Residue replacements in a nanobody directed at the S23 ribosomal protein of Saprospira

The target is the S23 ribosomal protein from Saprospira, possibly a single domain of it, and the binder is a nanobody; residues in each chain are numbered sequentially from the first one shown.

Target sequence: MAYPNFKQSLVWQKTAGFCKALQLGLNSCEQSWYKDSLLLTASRAVNQVALGQEQFHKMAQEQYLLDARQSLSECRSMLALGLELQLLGPNIQEELEAKANEAAAVLYGLVKHLRKQSAAN

Starting nanobody sequence: QVQLVESGGGLVQPGRSLRLSCAASGYTISDEFVAWYRQAPGKQRELVASILDDDGILYADSVKGRFTISRDNGKNTVYLQMNSLKPEDTAVYYCNVGFDAYWGQGTQVTVSS

This is the structural model for those sequences.
């Protein structure tokens, strides 16, 4: 059985890279509810991307990628909250938000590409 | 049919500059994902720089501040300006458009003293 290797895709690599940056940037965070919730949400985005890359149908792929982007938006909200609650310093929050934005932009770019292919019918 | 033709590679000394070009035909690159990747011998192909559909620009950490990706929609061409080249930049550089849709044949960049 031949599956796409999701680890080779840019969208997976950027989403996983964000999750890695979160793990490193939250290493010293003392509030476990914040750290665990943020990492779980980010890992959900990684999983949704992997599921999308394993789809044979582009409409199913698109929905998984949109769900992944929604999870990244939740991460961005939690990063803003972390700054408000002084759980993150402004430099770390800015770095992590930039990584989340990069992953989200790549995800939405792929969604737009898939939509162009469908509209060419 | 879509063709991507890279040019501008070569052998240069550390610290010098090169400018890579990728001319596209049969596919309009405006508002498309465009990227440069590179592959060194024995390594996986890696992203170097990309321009997203919203004109957002991403760079690999190893090239930030040294490399600049750009696009000229009128010439349907993508560029990579590579400044302050280092031996670890030695690789075959590939032009990519439309995510995994289209790839060039690659152009060799060698940085050695």

All structures and outcomes below are computed, not measured: each effect was inferred by comparing how a structure prediction model rated the interfaces of two designs, and whether any of them binds in reality is unknown.

The first design combined Glu32→Gln and Phe33→Tyr in CDR1 with Gly98→Glu in CDR3. The modeled complex suggested that this set, versus the starting nanobody, loosened binding to the target. The starting nanobody therefore remained the current lead. Neither version was placed reliably on the target, so no contact can explain the result. Gln32 gave up a negative charge while Glu98 introduced one, and the separate effects cannot be told apart.

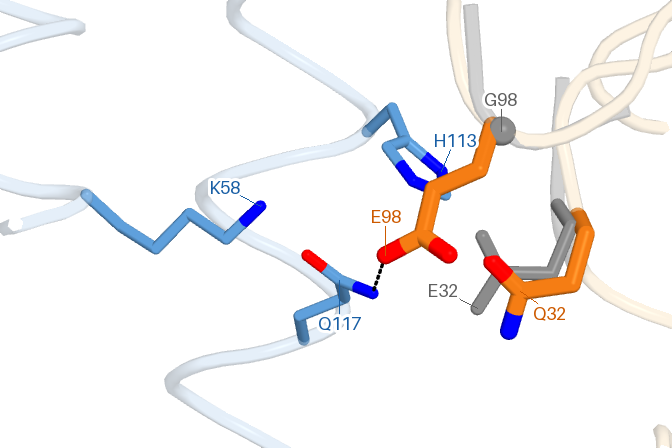
Close-up of Glu32→Gln and Gly98→Glu, with the old side chains in gray, the new ones in orange and target residues Lys58, His113 and Gln117 in blue; the old binder is laid onto the new pose. Throughout, dashed lines are the polar contacts of just the one model drawn; the discussion ignores those that don't recur across predictions.

The second design carried one replacement, Glu32→Asp in CDR1. This variant was predicted to be a far stronger binder than the starting nanobody, and it became the current lead. Glu32 had no dependable placement, whereas Asp32 hydrogen-bonded to target His113 and packed against it. Aspartate keeps the negative charge of glutamate on a shorter side chain, and that shorter reach may be what suits the space beside His113.

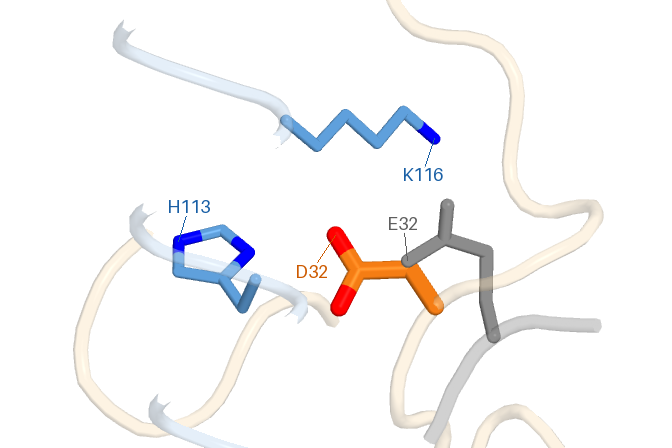
Close-up of Glu32→Asp with target residues His113 and Lys116.

The third design combined Thr28→Gln and Asp32→Ser in CDR1 with Phe99→Asp in CDR3. Verdict from the model: a large predicted loss, so the current lead stood. In that lead, the backbone of Thr28 hydrogen-bonded to target Lys116, Asp32 engaged His113, and Phe99 packed on Gly109, Leu110 and His113. None of these contacts could be placed reliably afterward. A charged Asp99 is probably a poor substitute for an aromatic ring beside Leu110, although the three replacements were not separated.

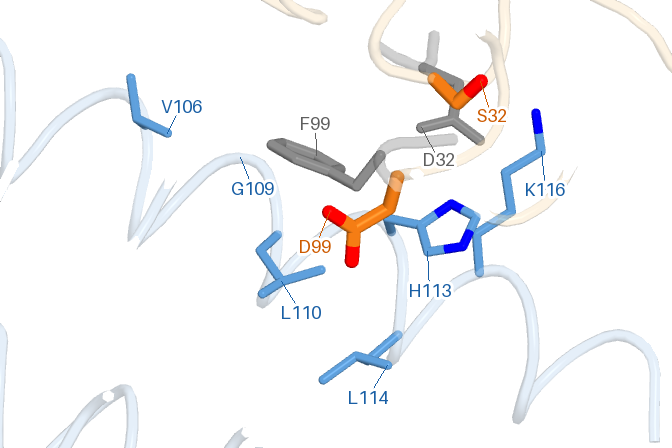
Close-up of Phe99→Asp and Asp32→Ser with target residues Val106, Gly109, Leu110, His113, Leu114 and Lys116; the variant is laid onto the earlier design's pose.

The fourth design tested Asp32→Trp in CDR1 alone. A note on this replacement: it was predicted to weaken affinity for the target severely, and the current lead was kept. The hydrogen bond and packing of Asp32 at target His113 disappeared, and the model no longer settled on a dependable arrangement. Tryptophan is bulky and carries no negative charge, so it plausibly could not replace the compact acid at this site.

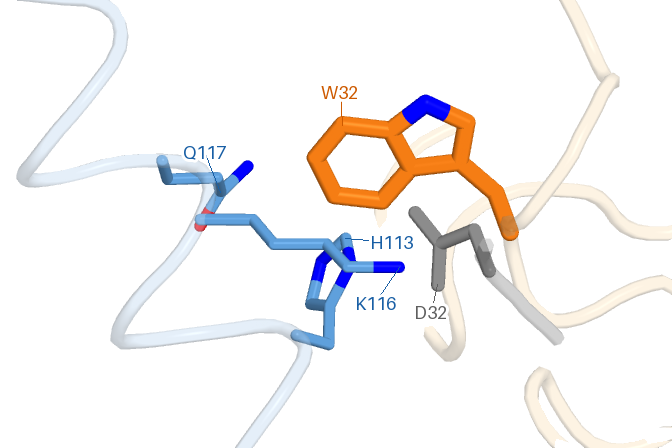
Close-up of Asp32→Trp with target residues His113, Lys116 and Gln117.

The fifth design replaced the neighboring CDR1 residue, Phe33→Trp. The modeled complex suggested that this loosened binding to the target relative to the current lead, which was retained. Phe33 had packed on target Leu10; Trp33 packed on both Leu10 and Val106. At the same time, the binder's Leu52, in CDR2, lost its own packing on Val106. The larger ring may simply have displaced Leu52, exchanging one hydrophobic contact for another.

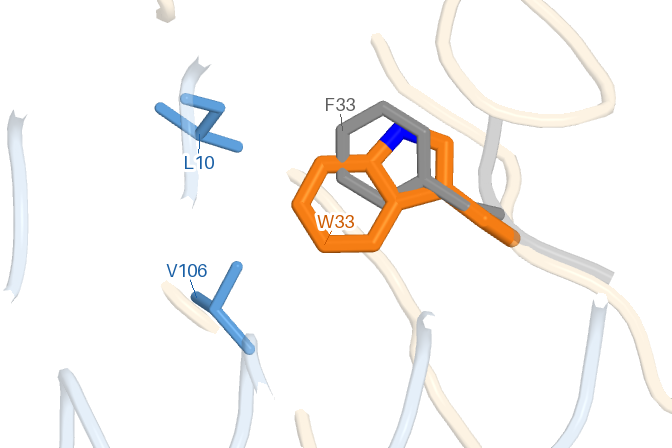
Close-up of Phe33→Trp with target residues Leu10 and Val106.

The sixth design paired Ser30→Pro with Phe33→Leu, both in CDR1. This variant was predicted to be a far weaker binder than the current lead, which was not replaced. Before the change, the backbone of Ser30 hydrogen-bonded to target Lys116 and Phe33 packed on Leu10; neither contact could be placed reliably afterward. Proline restricts the backbone, which may have disturbed a loop that relies on backbone bonding, but the contribution of Leu33 remains unresolved.

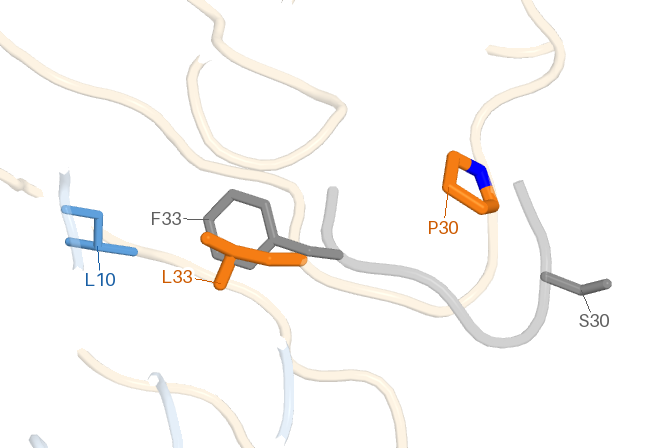
Close-up of Phe33→Leu and Ser30→Pro with target residue Leu10.

The seventh design combined Leu52→Val in CDR2 with Gly98→Asn and Asp100→Glu in CDR3. Verdict: a large predicted loss, with the current lead unchanged. The binder shifted on the target. Residue 52 moved from Ala105 and Val106 to Tyr108 and Gly109, Asn98 hydrogen-bonded to His113, and the Glu100 side chain bonded to the backbone of Leu10. Binder Asp53 also bonded to Tyr108, and binder Lys64 formed a salt bridge with Glu102. These additions did not rescue the design; one likely cost was binder Asp61 lying close to target Glu102, since like charges repel.

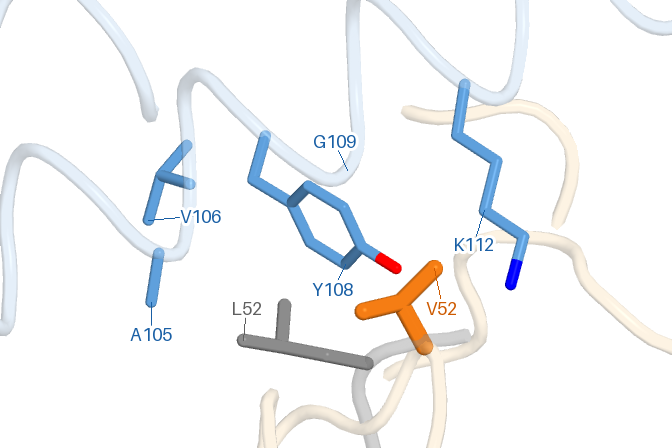
Close-up of Leu52→Val with target residues Ala105, Val106, Tyr108, Gly109 and Lys112.

The eighth design paired Gly56→Thr in CDR2 with Ala101→Glu in CDR3. A note on this pair: it was predicted to improve affinity for the target, and the design became the current lead. Neither original residue had a lasting contact. Thr56 gained none, but Glu101 hydrogen-bonded to target His113 and Gln117, and the binder's Tyr102 also bonded to Gln117. Glutamate can form polar contacts that the small alanine side chain cannot, which may have helped, though the pair was not tested separately.

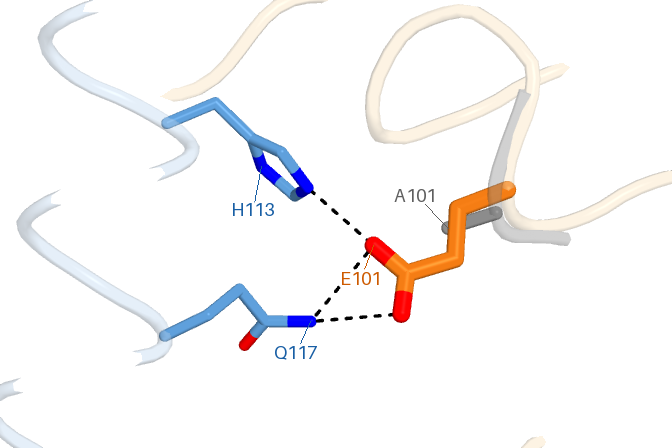
Close-up of Ala101→Glu with target residues His113 and Gln117.

The ninth design made one replacement in CDR2, Leu58→Ile. The modeled complex suggested that this left binding to the target about the same, and the current lead was not replaced. Both side chains packed on target Glu102, as might be expected of two hydrophobic residues of equal size. The backbone bonds from binder Thr28 and Ser30 to Lys116, and the bond from Glu101 to Gln117, were no longer seen. The contacts do not explain why those losses left the ranking unmoved.

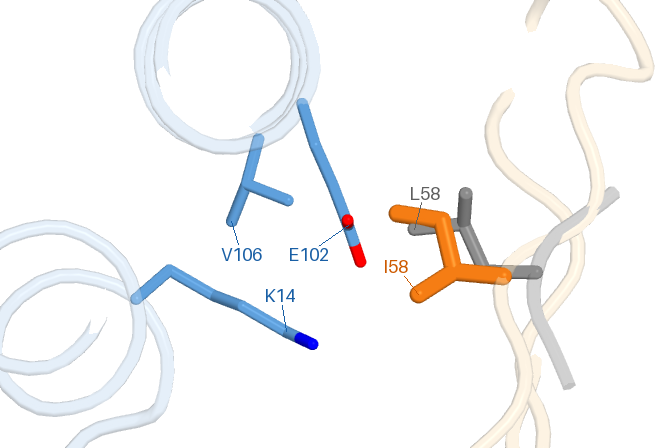
Close-up of Leu58→Ile with target residues Lys14, Glu102 and Val106.

The tenth design combined Phe33→Val in CDR1 with Leu52→Ile and Leu58→Ile in CDR2. This variant was predicted to be a stronger binder than the current lead and took its place. Residue 33 moved its packing from target Leu10 to Gly109, Ile52 kept Ala105 and Val106, and Ile58 added Lys14 to Glu102. The binder's Phe99 turned from His113 to Leu10, Tyr27 packed on Lys116, and Thr56 packed on Ala105, while Asp53 lost its salt bridge with Lys112. The smaller Val33 may have made room for Phe99 at Leu10. Leu58→Ile alone had been neutral in the earlier lead, but the three contributions here remain unseparated.

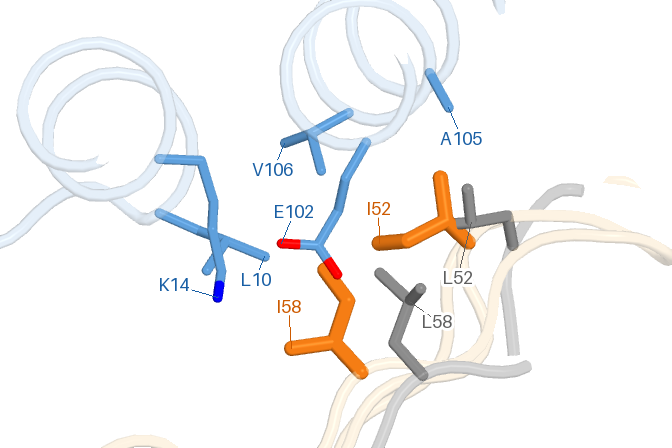
Close-up of Leu52→Ile and Leu58→Ile with target residues Leu10, Lys14, Glu102, Ala105 and Val106.

The eleventh design combined Asp32→Trp in CDR1 with Phe99→Tyr and Glu101→Val in CDR3. Verdict: a large predicted loss, and the current lead stood. In that lead, Asp32 engaged target His113, Phe99 packed among Leu10, Val11, Val106, Gly109 and Leu110, and Glu101 formed a salt bridge with Lys58 while packing on His113. No dependable arrangement survived. Asp32→Trp had already been harmful alone in an earlier lead, so it may account for much of this; the shares of Tyr99 and Val101 are unknown.

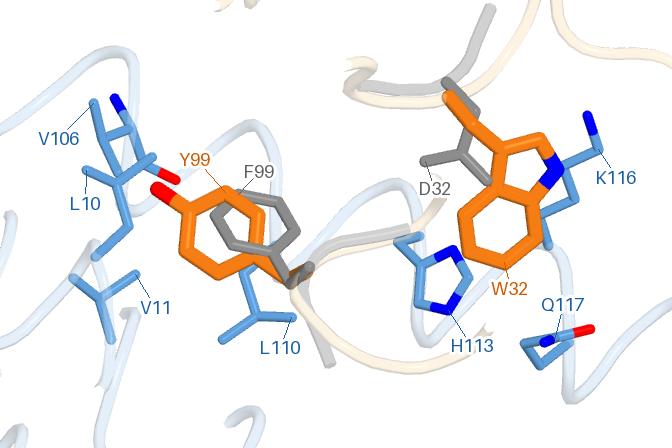
Close-up of Phe99→Tyr and Asp32→Trp with target residues Leu10, Val11, Val106, Leu110, His113, Lys116 and Gln117; the variant is laid onto the earlier design's pose.

The twelfth design combined Val33→Thr in CDR1 with Asp100→Glu and Glu101→Lys in CDR3. A note on this set: it was predicted to weaken affinity for the target severely, so the current lead was retained. Thr33 kept only a marginal contact with Gly109. Glu100 packed on Ser9 and Leu10 and its side chain bonded to the Leu10 backbone, but Lys101 lost the salt bridge with target Lys58. Contacts from binder Tyr27 and Thr28 to Lys116 also vanished. Putting a positive charge where an acid had faced a lysine probably hurt, although the replacements came together.

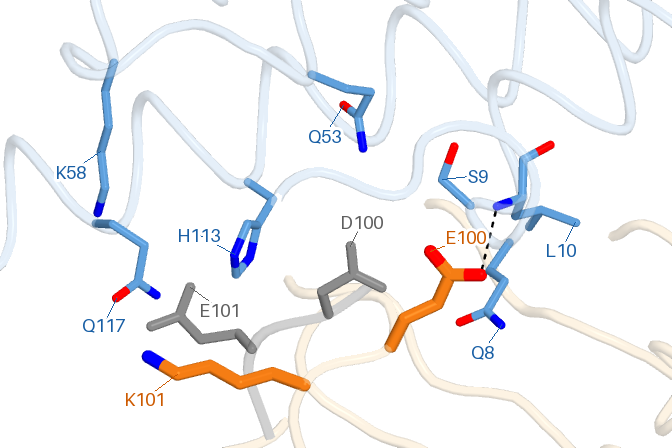
Close-up of Asp100→Glu and Glu101→Lys with target residues Gln8, Ser9, Leu10, Gln53, Lys58, His113 and Gln117.

The thirteenth design carried Gly98→Tyr in CDR3 alone. The modeled complex suggested that this greatly loosened binding to the target, and the current lead was kept. Gly98 had made only marginal contact with His113, whereas Tyr98 packed on Leu10 and Leu110 and hydrogen-bonded to target Gln53. The binder shifted, however, losing the contacts of Tyr27 and Thr28 with Lys116 and of Ile52 with Ala105. A large side chain in place of glycine may have forced that shift, at a cost its own contacts did not repay.

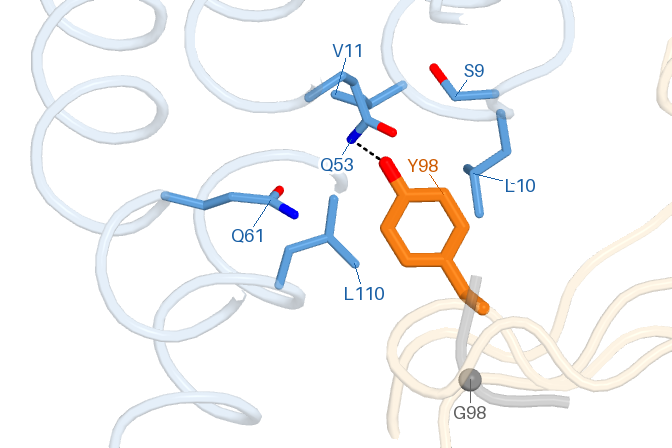
Close-up of Gly98→Tyr with target residues Ser9, Leu10, Val11, Gln53, Gln61 and Leu110; the old binder is laid onto the new pose.

The fourteenth design paired Ser30→Asn in CDR1 with Phe99→Trp in CDR3. This variant was predicted to be a far weaker binder than the current lead, which remained in place. Trp99 kept all the target contacts of Phe99 and added His113, and binder Asp100 formed a salt bridge with Lys58. Elsewhere, the Ser30 backbone bond to Lys116 was lost, as was packing by Tyr27, by Val33 and by Ile52 on Ala105. The extra bulk of tryptophan may have disturbed the surrounding fit, but Asn30 could also have contributed.

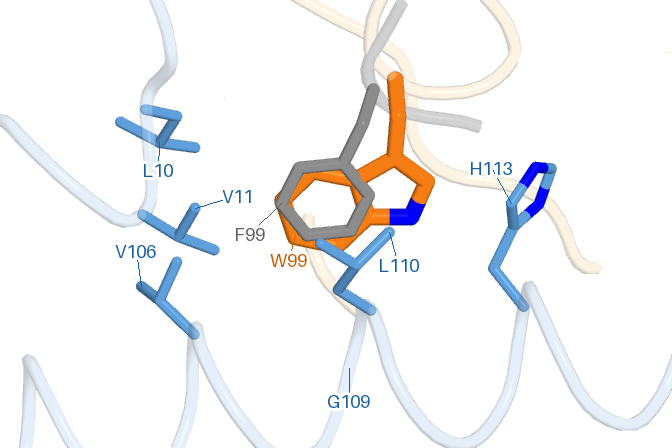
Close-up of Phe99→Trp with target residues Leu10, Val11, Val106, Gly109, Leu110 and His113.

The fifteenth design paired Asp53→Gln in CDR2 with Gly98→Tyr in CDR3. Verdict: a large predicted loss, leaving the current lead unchanged. Binder Asp53 had touched target Ala105 and Lys112 only lightly, and Gly98 had been similarly marginal at His113; neither new side chain could be placed reliably. Since Gly98→Tyr was harmful alone, its bulk probably contributed here too, while the effect of binder Gln53 cannot be judged.

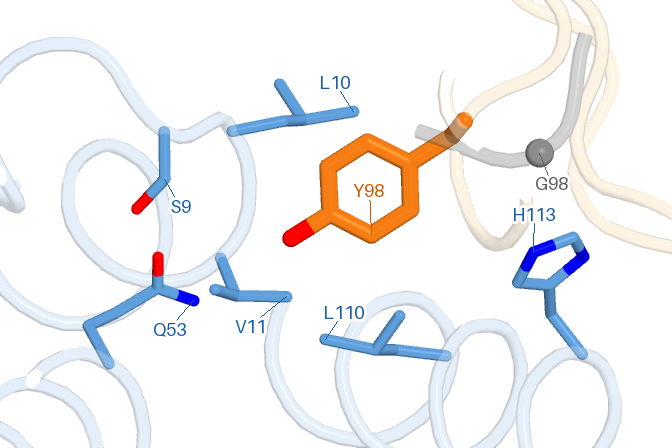
Close-up of Gly98→Tyr with target residues Ser9, Leu10, Val11, Gln53, Leu110 and His113; the variant is laid onto the earlier design's pose.

The sixteenth design made one replacement in CDR3, Tyr102→Arg. A note on this replacement: it was predicted to weaken affinity for the target severely, and the current lead was retained. Tyr102 had hydrogen-bonded to target Gln117; Arg102 made no lasting contact. Packing by binder Tyr27 on Lys116 and by Thr56 on Ala105 was lost as well. Arginine brings a positive charge to a lysine-rich face of the target, which may have been unfavorable.

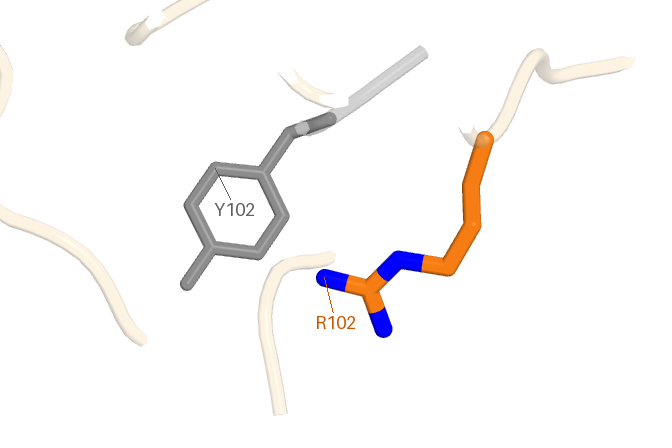
Close-up of Tyr102→Arg, with the old binder laid onto the new pose and no target residue close enough to be drawn.

The best design overall was the tenth, which combined Glu32→Asp, Phe33→Val, Leu52→Ile, Gly56→Thr, Leu58→Ile and Ala101→Glu. It was predicted to bind far better than the starting nanobody.

Final nanobody sequence: QVQLVESGGGLVQPGRSLRLSCAASGYTISDDVVAWYRQAPGKQRELVASIIDDDTIIYADSVKGRFTISRDNGKNTVYLQMNSLKPEDTAVYYCNVGFDEYWGQGTQVTVSS

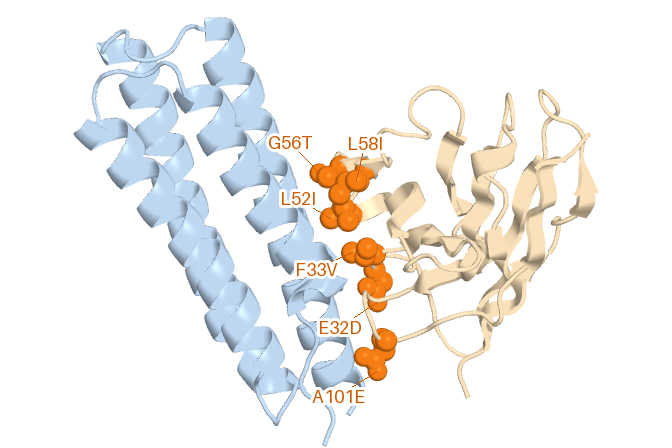
The whole final complex, with the target in pale blue, the binder in pale orange and the side chains that differ from the start as orange spheres.

Taken together, the predictions favor a binder that lays hydrophobic side chains along the target's helices and places acids beside His113 and Lys58. Position 32 has the clearest requirement: a short acid, aspartate, at His113, with glutamate and tryptophan each far worse in direct comparison. Position 99 appears to want phenylalanine among Leu10, Val11, Val106, Gly109 and Leu110; aspartate, tyrosine and tryptophan all accompanied large losses, though never alone. Modest aliphatic residues suit positions 33, 52 and 58, where valine, isoleucine and isoleucine came together in the best design; tryptophan at 33 was worse by itself, and leucine and isoleucine at 58 were interchangeable when tested alone. Glutamate at 101 is favored opposite Lys58, and lysine there is best avoided, with the caution that neither was isolated. Tyr102 should be kept for Gln117 rather than replaced with arginine. Glycine at 98 is preferable to tyrosine, even though tyrosine makes more contacts of its own. Finally, the backbones of Thr28 and Ser30 meet Lys116, so changes there, proline especially, call for care, although none was tested alone.